Target, a bacterial thioredoxin-like fold domain-containing protein: MRHKLEIYVADDCPTCTETVNLANIIVNRYANLDVDLINLNNPDTICPDNVFAVPTFIYNERIIFLGNPSLQELDAYFWETGDP

Starting antibody Fv, numbered sequentially along each chain: VH: DVQLKQSGPGLVQPSQSLSITCTVSGFSLTSYHVHWVRQSPGKGLEWLGVIFSKGRIEYNAAFISRLTISKDNSKSQVFFKMNSLQANDTGIYYCGRDINRRFIAYWGQGTSVTVSS VL: DIQMTQTTSSLSASLGDRVTISCRASQDIYDSLNWYQQKPDGTVKLLIYYADNLESGVPSRFSGSGSGTDYSLTISNLEQEDIATYFCQQNLNLDFTFGGGTKLEIK

All structures and binding effects described here came from computation rather than measurement.

## Mutant 1: light Y50L and N91R

Light Y50, in CDR-L2, lay against target Q72 and hydrogen-bonded to target D75. Light N91, in CDR-L3, bonded to target R29 through its backbone. The pair was classified as strongly affinity-reducing in the prediction, and no reliable binding mode emerged. Leucine cannot replace the hydroxyl, and a new arginine might repel target R29, but either replacement could have been responsible.

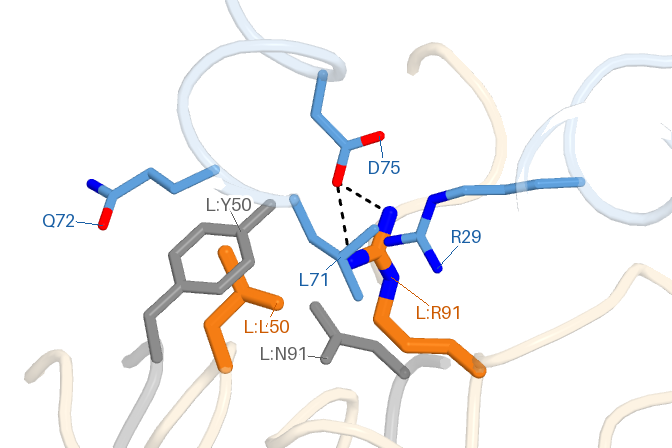
Light Y50L and N91R near target R29, Q72 and D75, with old side chains gray, new ones orange and target residues blue. Each close-up shows one of several predicted models, with close polar atoms joined by dashes; the description keeps to bonds found in a majority of the models.

## Mutant 2: light I29Q and Y50F

Light I29, in CDR-L1, only grazed target L71, while light Y50 engaged target Q72 and D75. Honestly, this mutant looked like a step backward in the model. Light F50 still met Q72 but could not hydrogen-bond to D75, and light Q29 remained peripheral. CDR-L3 gained contacts with target N28 and L71, while heavy D98 lost its bond to target W79. The missing hydrogen bonds may have outweighed the gains.

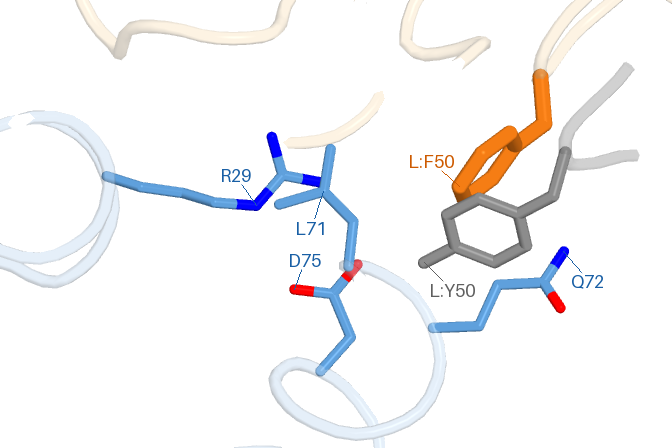
Light Y50F near target Q72 and D75.

## Mutant 3: heavy S53A and light S32R

Heavy S53, in CDR-H2, had no consistent contact, and light S32, in CDR-L1, brushed target R29 and L71. The predicted binding verdict was strongly unfavorable. The complex could not be placed with confidence. A long cationic side chain near target R29 seemed the likelier culprit, although it was not tested alone.

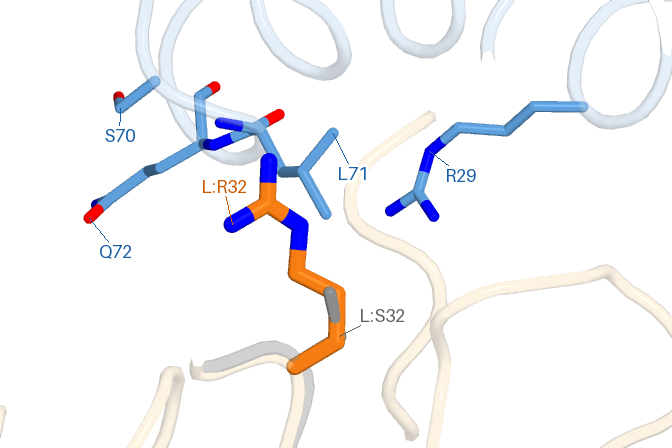
Light S32R, overlaid on the earlier pose, near target R29 and L71.

## Mutant 4: light N53D

Light N53, in CDR-L2, was just within reach of target Q72. Carrying aspartate there, the binder roughly matched the current lead in predicted binding. The contact stayed marginal, so the added charge probably had little to act on.

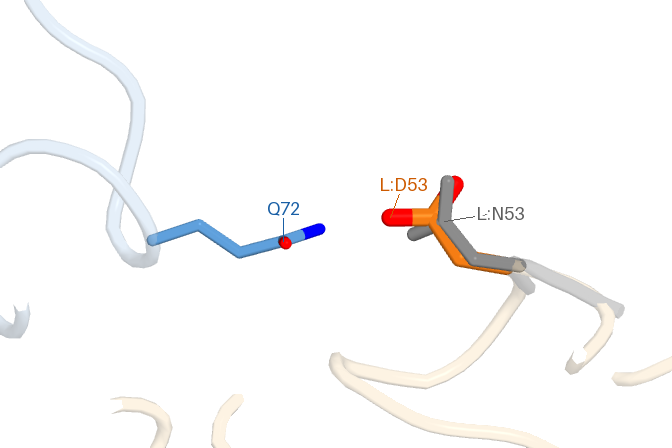
Light N53D near target Q72, with the old binder overlaid on the new pose.

## Mutant 5: heavy E58D and light N91S

Heavy E58, in CDR-H2, made no regular contact, and light N91 held target R29 through its backbone. The computed classification was affinity-enhancing, so both replacements entered the current lead. Light S91 kept the backbone bond, heavy D58 stayed off the target, and heavy R56 lost its salt bridge to target D83. These contacts did not explain the gain.

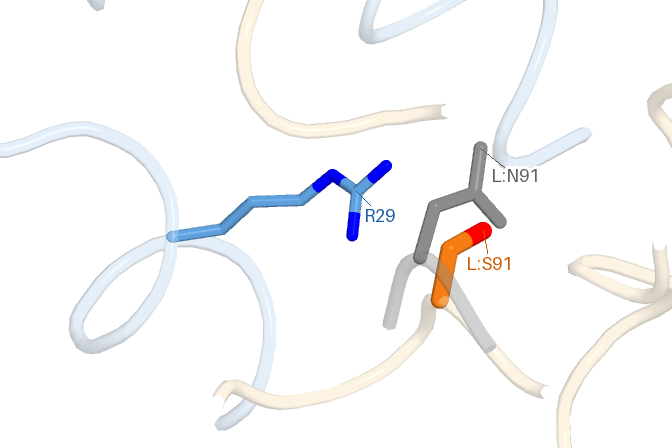
Light N91S beside target R29.

## Mutant 6: heavy N100S and light L92Q

Heavy N100, in CDR-H3, touched and hydrogen-bonded to target W79. Light L92, in CDR-L3, rested on target I25 and made a backbone bond to target R29. In the model, this one looked like a wash. Heavy S100 moved to target E80, and light Q92 hydrogen-bonded to R29 and the I25 backbone. Heavy H33 gained bonds to the W79 and E80 backbone, while light S91 lost its R29 bond. Gains and losses plausibly cancelled.

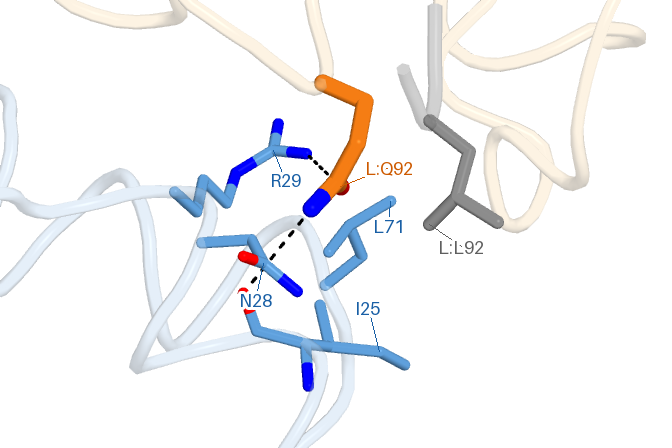
Light L92Q near target I25 and R29.

## Mutant 7: heavy F52M and light N53L

In the current lead, heavy F52 of CDR-H2 only skimmed target P84, as light N53 did target Q72. The computed verdict on binding was neutral. Heavy M52 found no lasting contact, and light L53 stayed marginal. Apparently neither original side chain was supplying much direct contact.

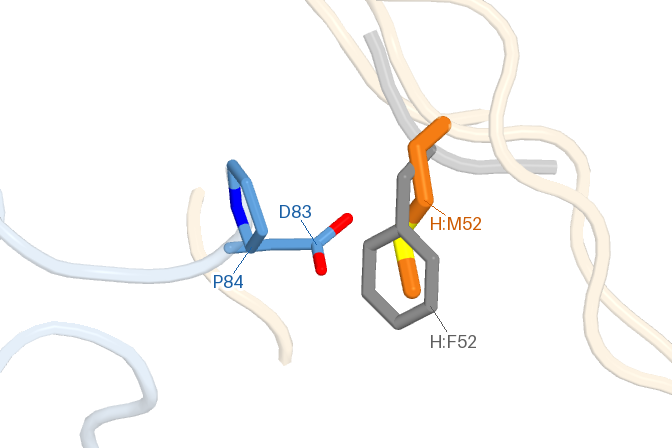
Heavy F52M near target D83 and P84.

## Mutant 8: heavy F52A and light I29Y

Both sites were peripheral, with heavy F52 near target P84 and light I29 near target L71. This binder was predicted to underperform the current lead by a wide margin, and it gave no dependable pose. Since methionine had been tolerated at heavy 52, alanine may have removed bulk that supported the loop. Alternatively, tyrosine may have crowded CDR-L1.

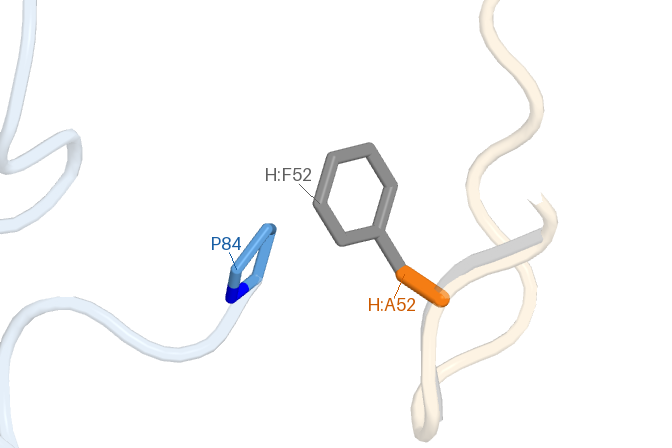
Heavy F52A, overlaid on the earlier pose, near target P84.

## Mutant 9: light Y50M

This single replacement removed the tyrosine that met target Q72 and hydrogen-bonded to target D75. Its predicted class was affinity-reducing. The binder shifted, light M50 settled on target L71, and light L94 picked up target W79. This isolated a preference for tyrosine, probably because its rigid ring and hydroxyl suited that polar stretch of helix better than a flexible, nonpolar chain.

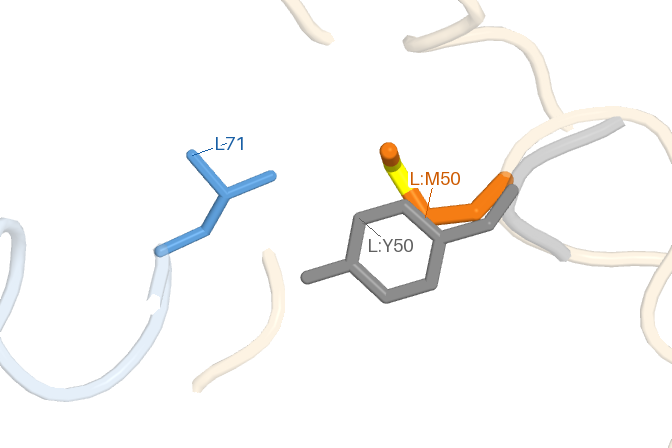
Light Y50M near target L71, with the old binder overlaid on the new pose.

## Mutant 10: heavy N100G and light N93Y

Heavy N100 lay on target W79 and hydrogen-bonded to it, whereas light N93, in CDR-L3, had no steady partner. The modelled mutant looked like an improvement and became the current lead. Light Y93 spread across target I25, N28 and R29. Heavy G100 kept only glancing contacts, but heavy H33 gained a bond to the W79 backbone, heavy H35 reached W79, and heavy R56 met target D83. The tyrosine may have covered unused helix surface while glycine made room around W79, though neither was tested separately.

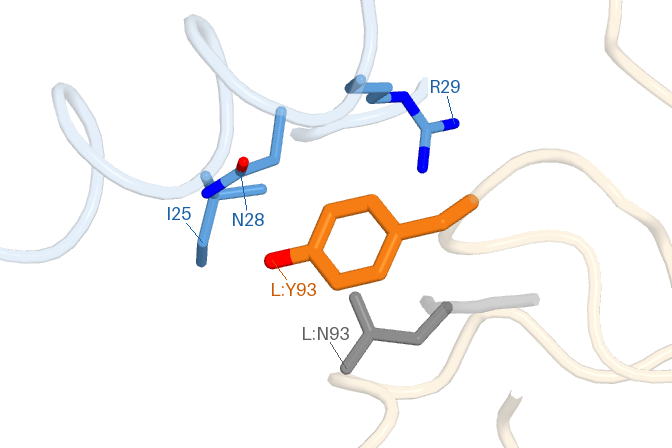
Light N93Y against target I25, N28 and R29.

## Mutant 11: light D95P

Light D95, in CDR-L3, did not engage the target. The predicted binding verdict was favorable, and the proline was carried forward. It made no contact either. Across the interface, heavy R56 traded its contact with target D83 for hydrogen bonds to the backbone of target G82 and P84, and heavy K54 came off P84. Proline may have stiffened CDR-L3 in a useful shape, an indirect effect the contacts could not confirm.

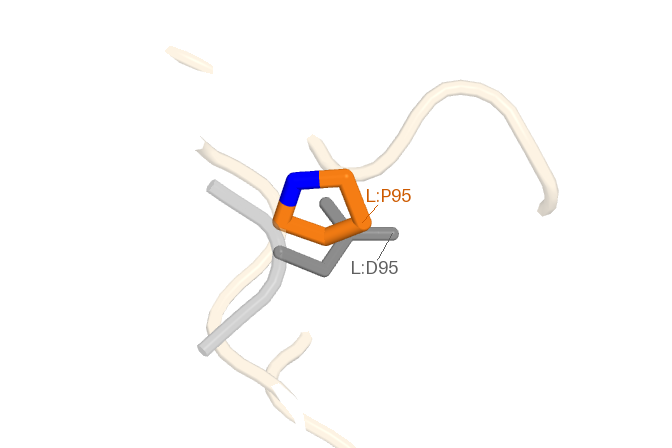
Light D95P, with no target residue close enough to draw.

## Mutant 12: heavy R102P and light Y30F

Heavy R102, in CDR-H3, pressed against target R29, D75 and W79, despite sharing R29's positive charge. Light Y30, in CDR-L1, covered target I25. With both replacements, the binder about equalled the current lead in computed binding. Heavy P102 retained D75 and W79, and light F30 retained I25. Heavy R56 switched backbone partners, heavy G100 bonded to target E80, and light L94 left W79. Relief of repulsion may have offset lost packing, and the light Y30 hydroxyl seemed dispensable.

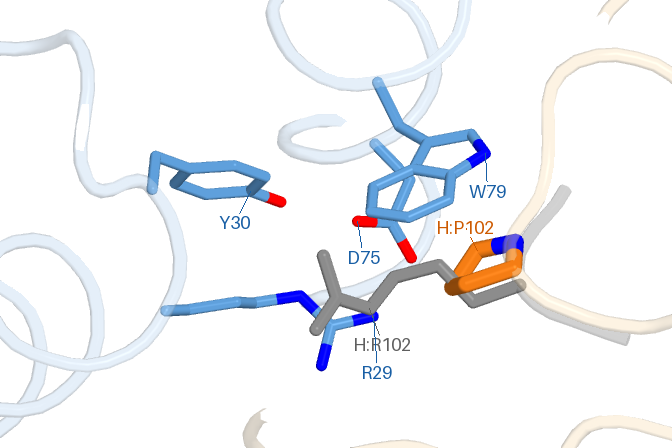
Heavy R102P near target R29, D75 and W79.

## Mutant 13: heavy D98Y and light Y30R

Heavy D98, in CDR-H3, hydrogen-bonded to target W79, and light Y30 sat on target I25. The prediction classed the pair as sharply affinity-reducing, with no trustworthy pose. Either change was a plausible cause: one replaced a compact hydrogen-bond acceptor with a bulky ring, and the other put charge against a hydrophobic patch.

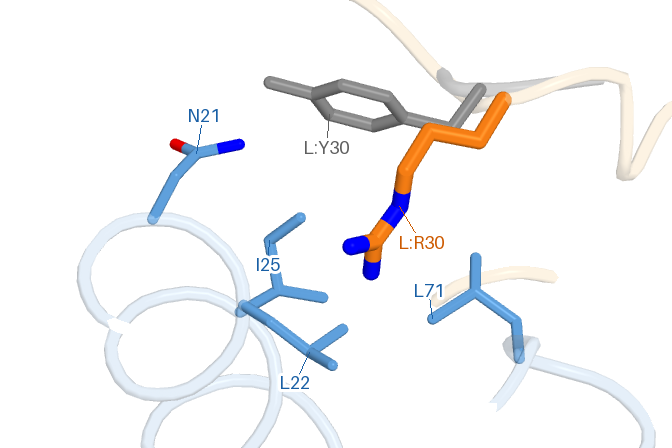
Light Y30R, overlaid on the earlier pose, near target I25 and L71.

## Mutant 14: heavy S53D and K54H

In CDR-H2, heavy S53 brushed target T81 and heavy K54 formed a salt bridge with target D83. Frankly, the computed result looked like a big step backward. Neither new residue held the target, the binder shifted, and heavy H33 lost its grip on target W79 and E80. New CDR-L2 contacts with target Q72 and D75 did not compensate. Making this loop more negative probably suited the target's acidic tail poorly.

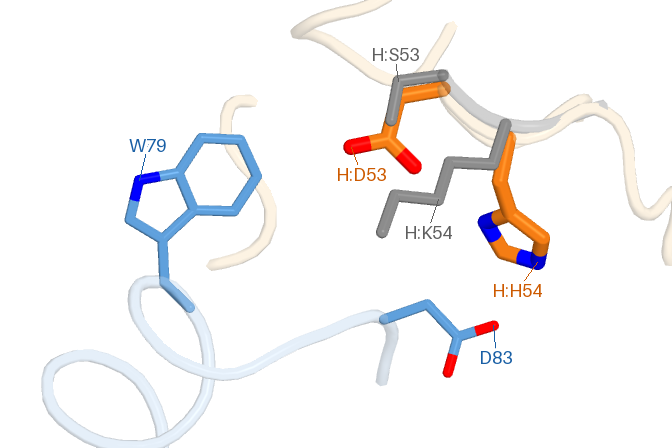
Heavy S53D and K54H near target W79 and D83, with the old binder overlaid on the new pose.

## Mutant 15: heavy K54L and R102Q

Heavy K54 paired with target D83, while heavy R102 spanned target R29, D75 and W79. The modelled binding verdict was heavily unfavorable. Heavy L54 lost contact, and heavy Q102 kept only D75. Heavy H33 lost its bonds to the target backbone and heavy H35 left W79, although light L92 regained target I25. Proline had been tolerated at heavy 102 while still touching W79, so losing that contact, the salt bridge or both was the likely problem.

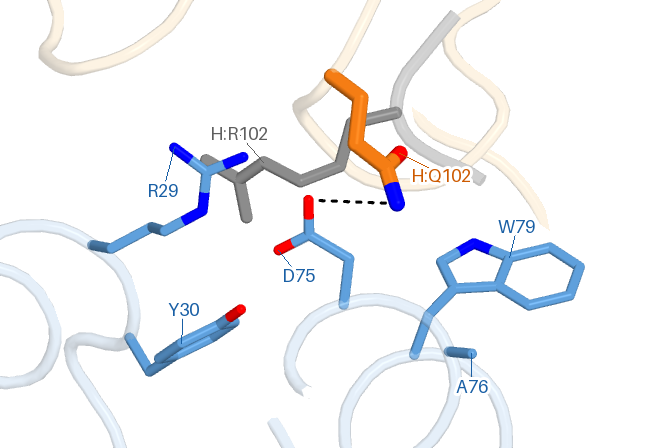
Heavy R102Q near target R29, D75 and W79.

## Mutant 16: heavy R56F and light Y93V

Heavy R56, in CDR-H2, hydrogen-bonded to the backbone of target G82 and P84. Light Y93 covered target I25, N28 and R29. This binder fell far short of the current lead in predicted binding. Heavy F56 still touched P84 but could not donate those bonds, and light V93 no longer reached the target. The pose moved, and despite some new contacts, heavy H33 lost target W79 and E80. Two anchors had probably been weakened at once.

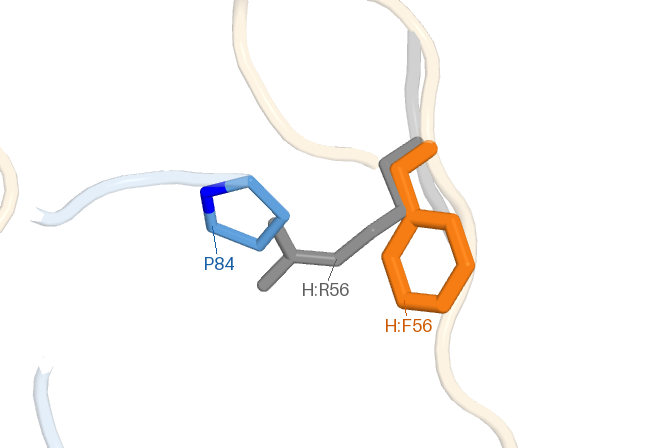
Heavy R56F near target P84, with the old binder overlaid on the new pose.

## Mutant 17: light Y30W and Y50L

Light Y30 rested on target I25, and light Y50 on target Q72, by now without its bond to target D75. The predicted classification was affinity-reducing. Light W30 added target N21, but light L50 scarcely reached Q72, and heavy K54 lost its salt bridge. Given the earlier light Y50 results, leucine was the likelier cause, suggesting that the ring's fit mattered as well as its hydroxyl.

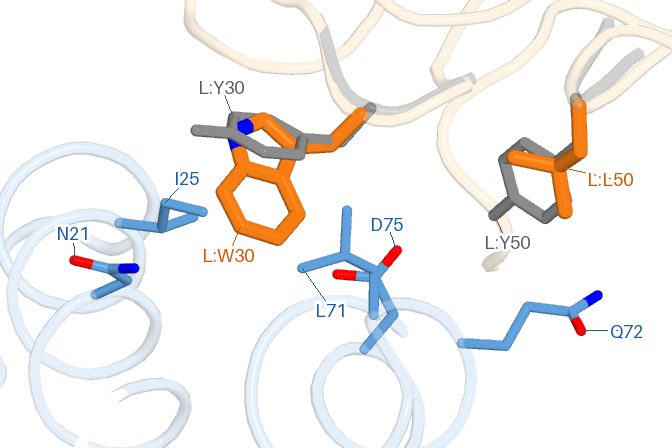
Light Y30W and Y50L near target N21, I25 and Q72.

## What this target wants

The best design was mutant 11, carrying heavy E58D and N100G with light N91S, N93Y and D95P. Its modelled interface was confident, and its predicted binding was far better than the start's.

Final sequence: VH: DVQLKQSGPGLVQPSQSLSITCTVSGFSLTSYHVHWVRQSPGKGLEWLGVIFSKGRIDYNAAFISRLTISKDNSKSQVFFKMNSLQANDTGIYYCGRDIGRRFIAYWGQGTSVTVSS VL: DIQMTQTTSSLSASLGDRVTISCRASQDIYDSLNWYQQKPDGTVKLLIYYADNLESGVPSRFSGSGSGTDYSLTISNLEQEDIATYFCQQSLYLPFTFGGGTKLEIK

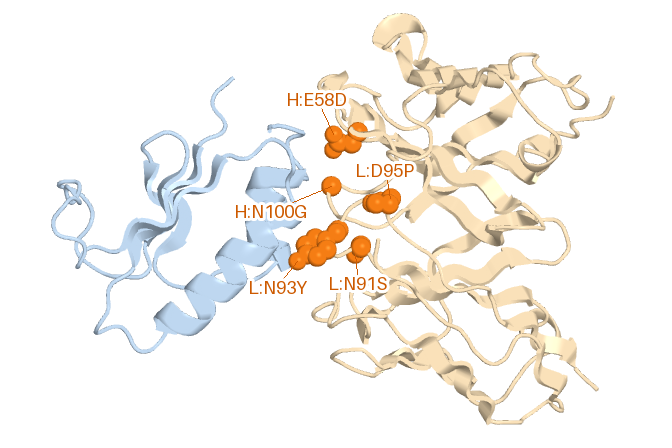
The final complex, with the target pale blue, the binder pale orange and changed side chains as orange spheres.

The predictions favored enclosing target W79 with heavy H33, H35, F52 and R102 and light L94 and F96, with heavy D98 accepting its hydrogen bond. Along the target's acidic tail, they favored positive charge and hydrogen-bond donors: heavy K54 for D83, heavy R56 for the G82 and P84 backbone, and heavy H33 for the W79 and E80 backbone.

On the target helices, they favored aromatics: tyrosine or phenylalanine at light 30 over I25, tyrosine at light 93 across I25, N28 and R29, and tyrosine at light 50 against Q72. Light S91 and L92 held target R29 through their backbones. Proline at light 95 helped without touching the target, while light 53 was permissive.

The models argued against replacing light Y50, removing the positive charges from CDR-H2, or adding arginine at light 30, 32 or 91, near target I25 and R29. Only the light Y50 warning rested on an isolated replacement, so the others remain less certain.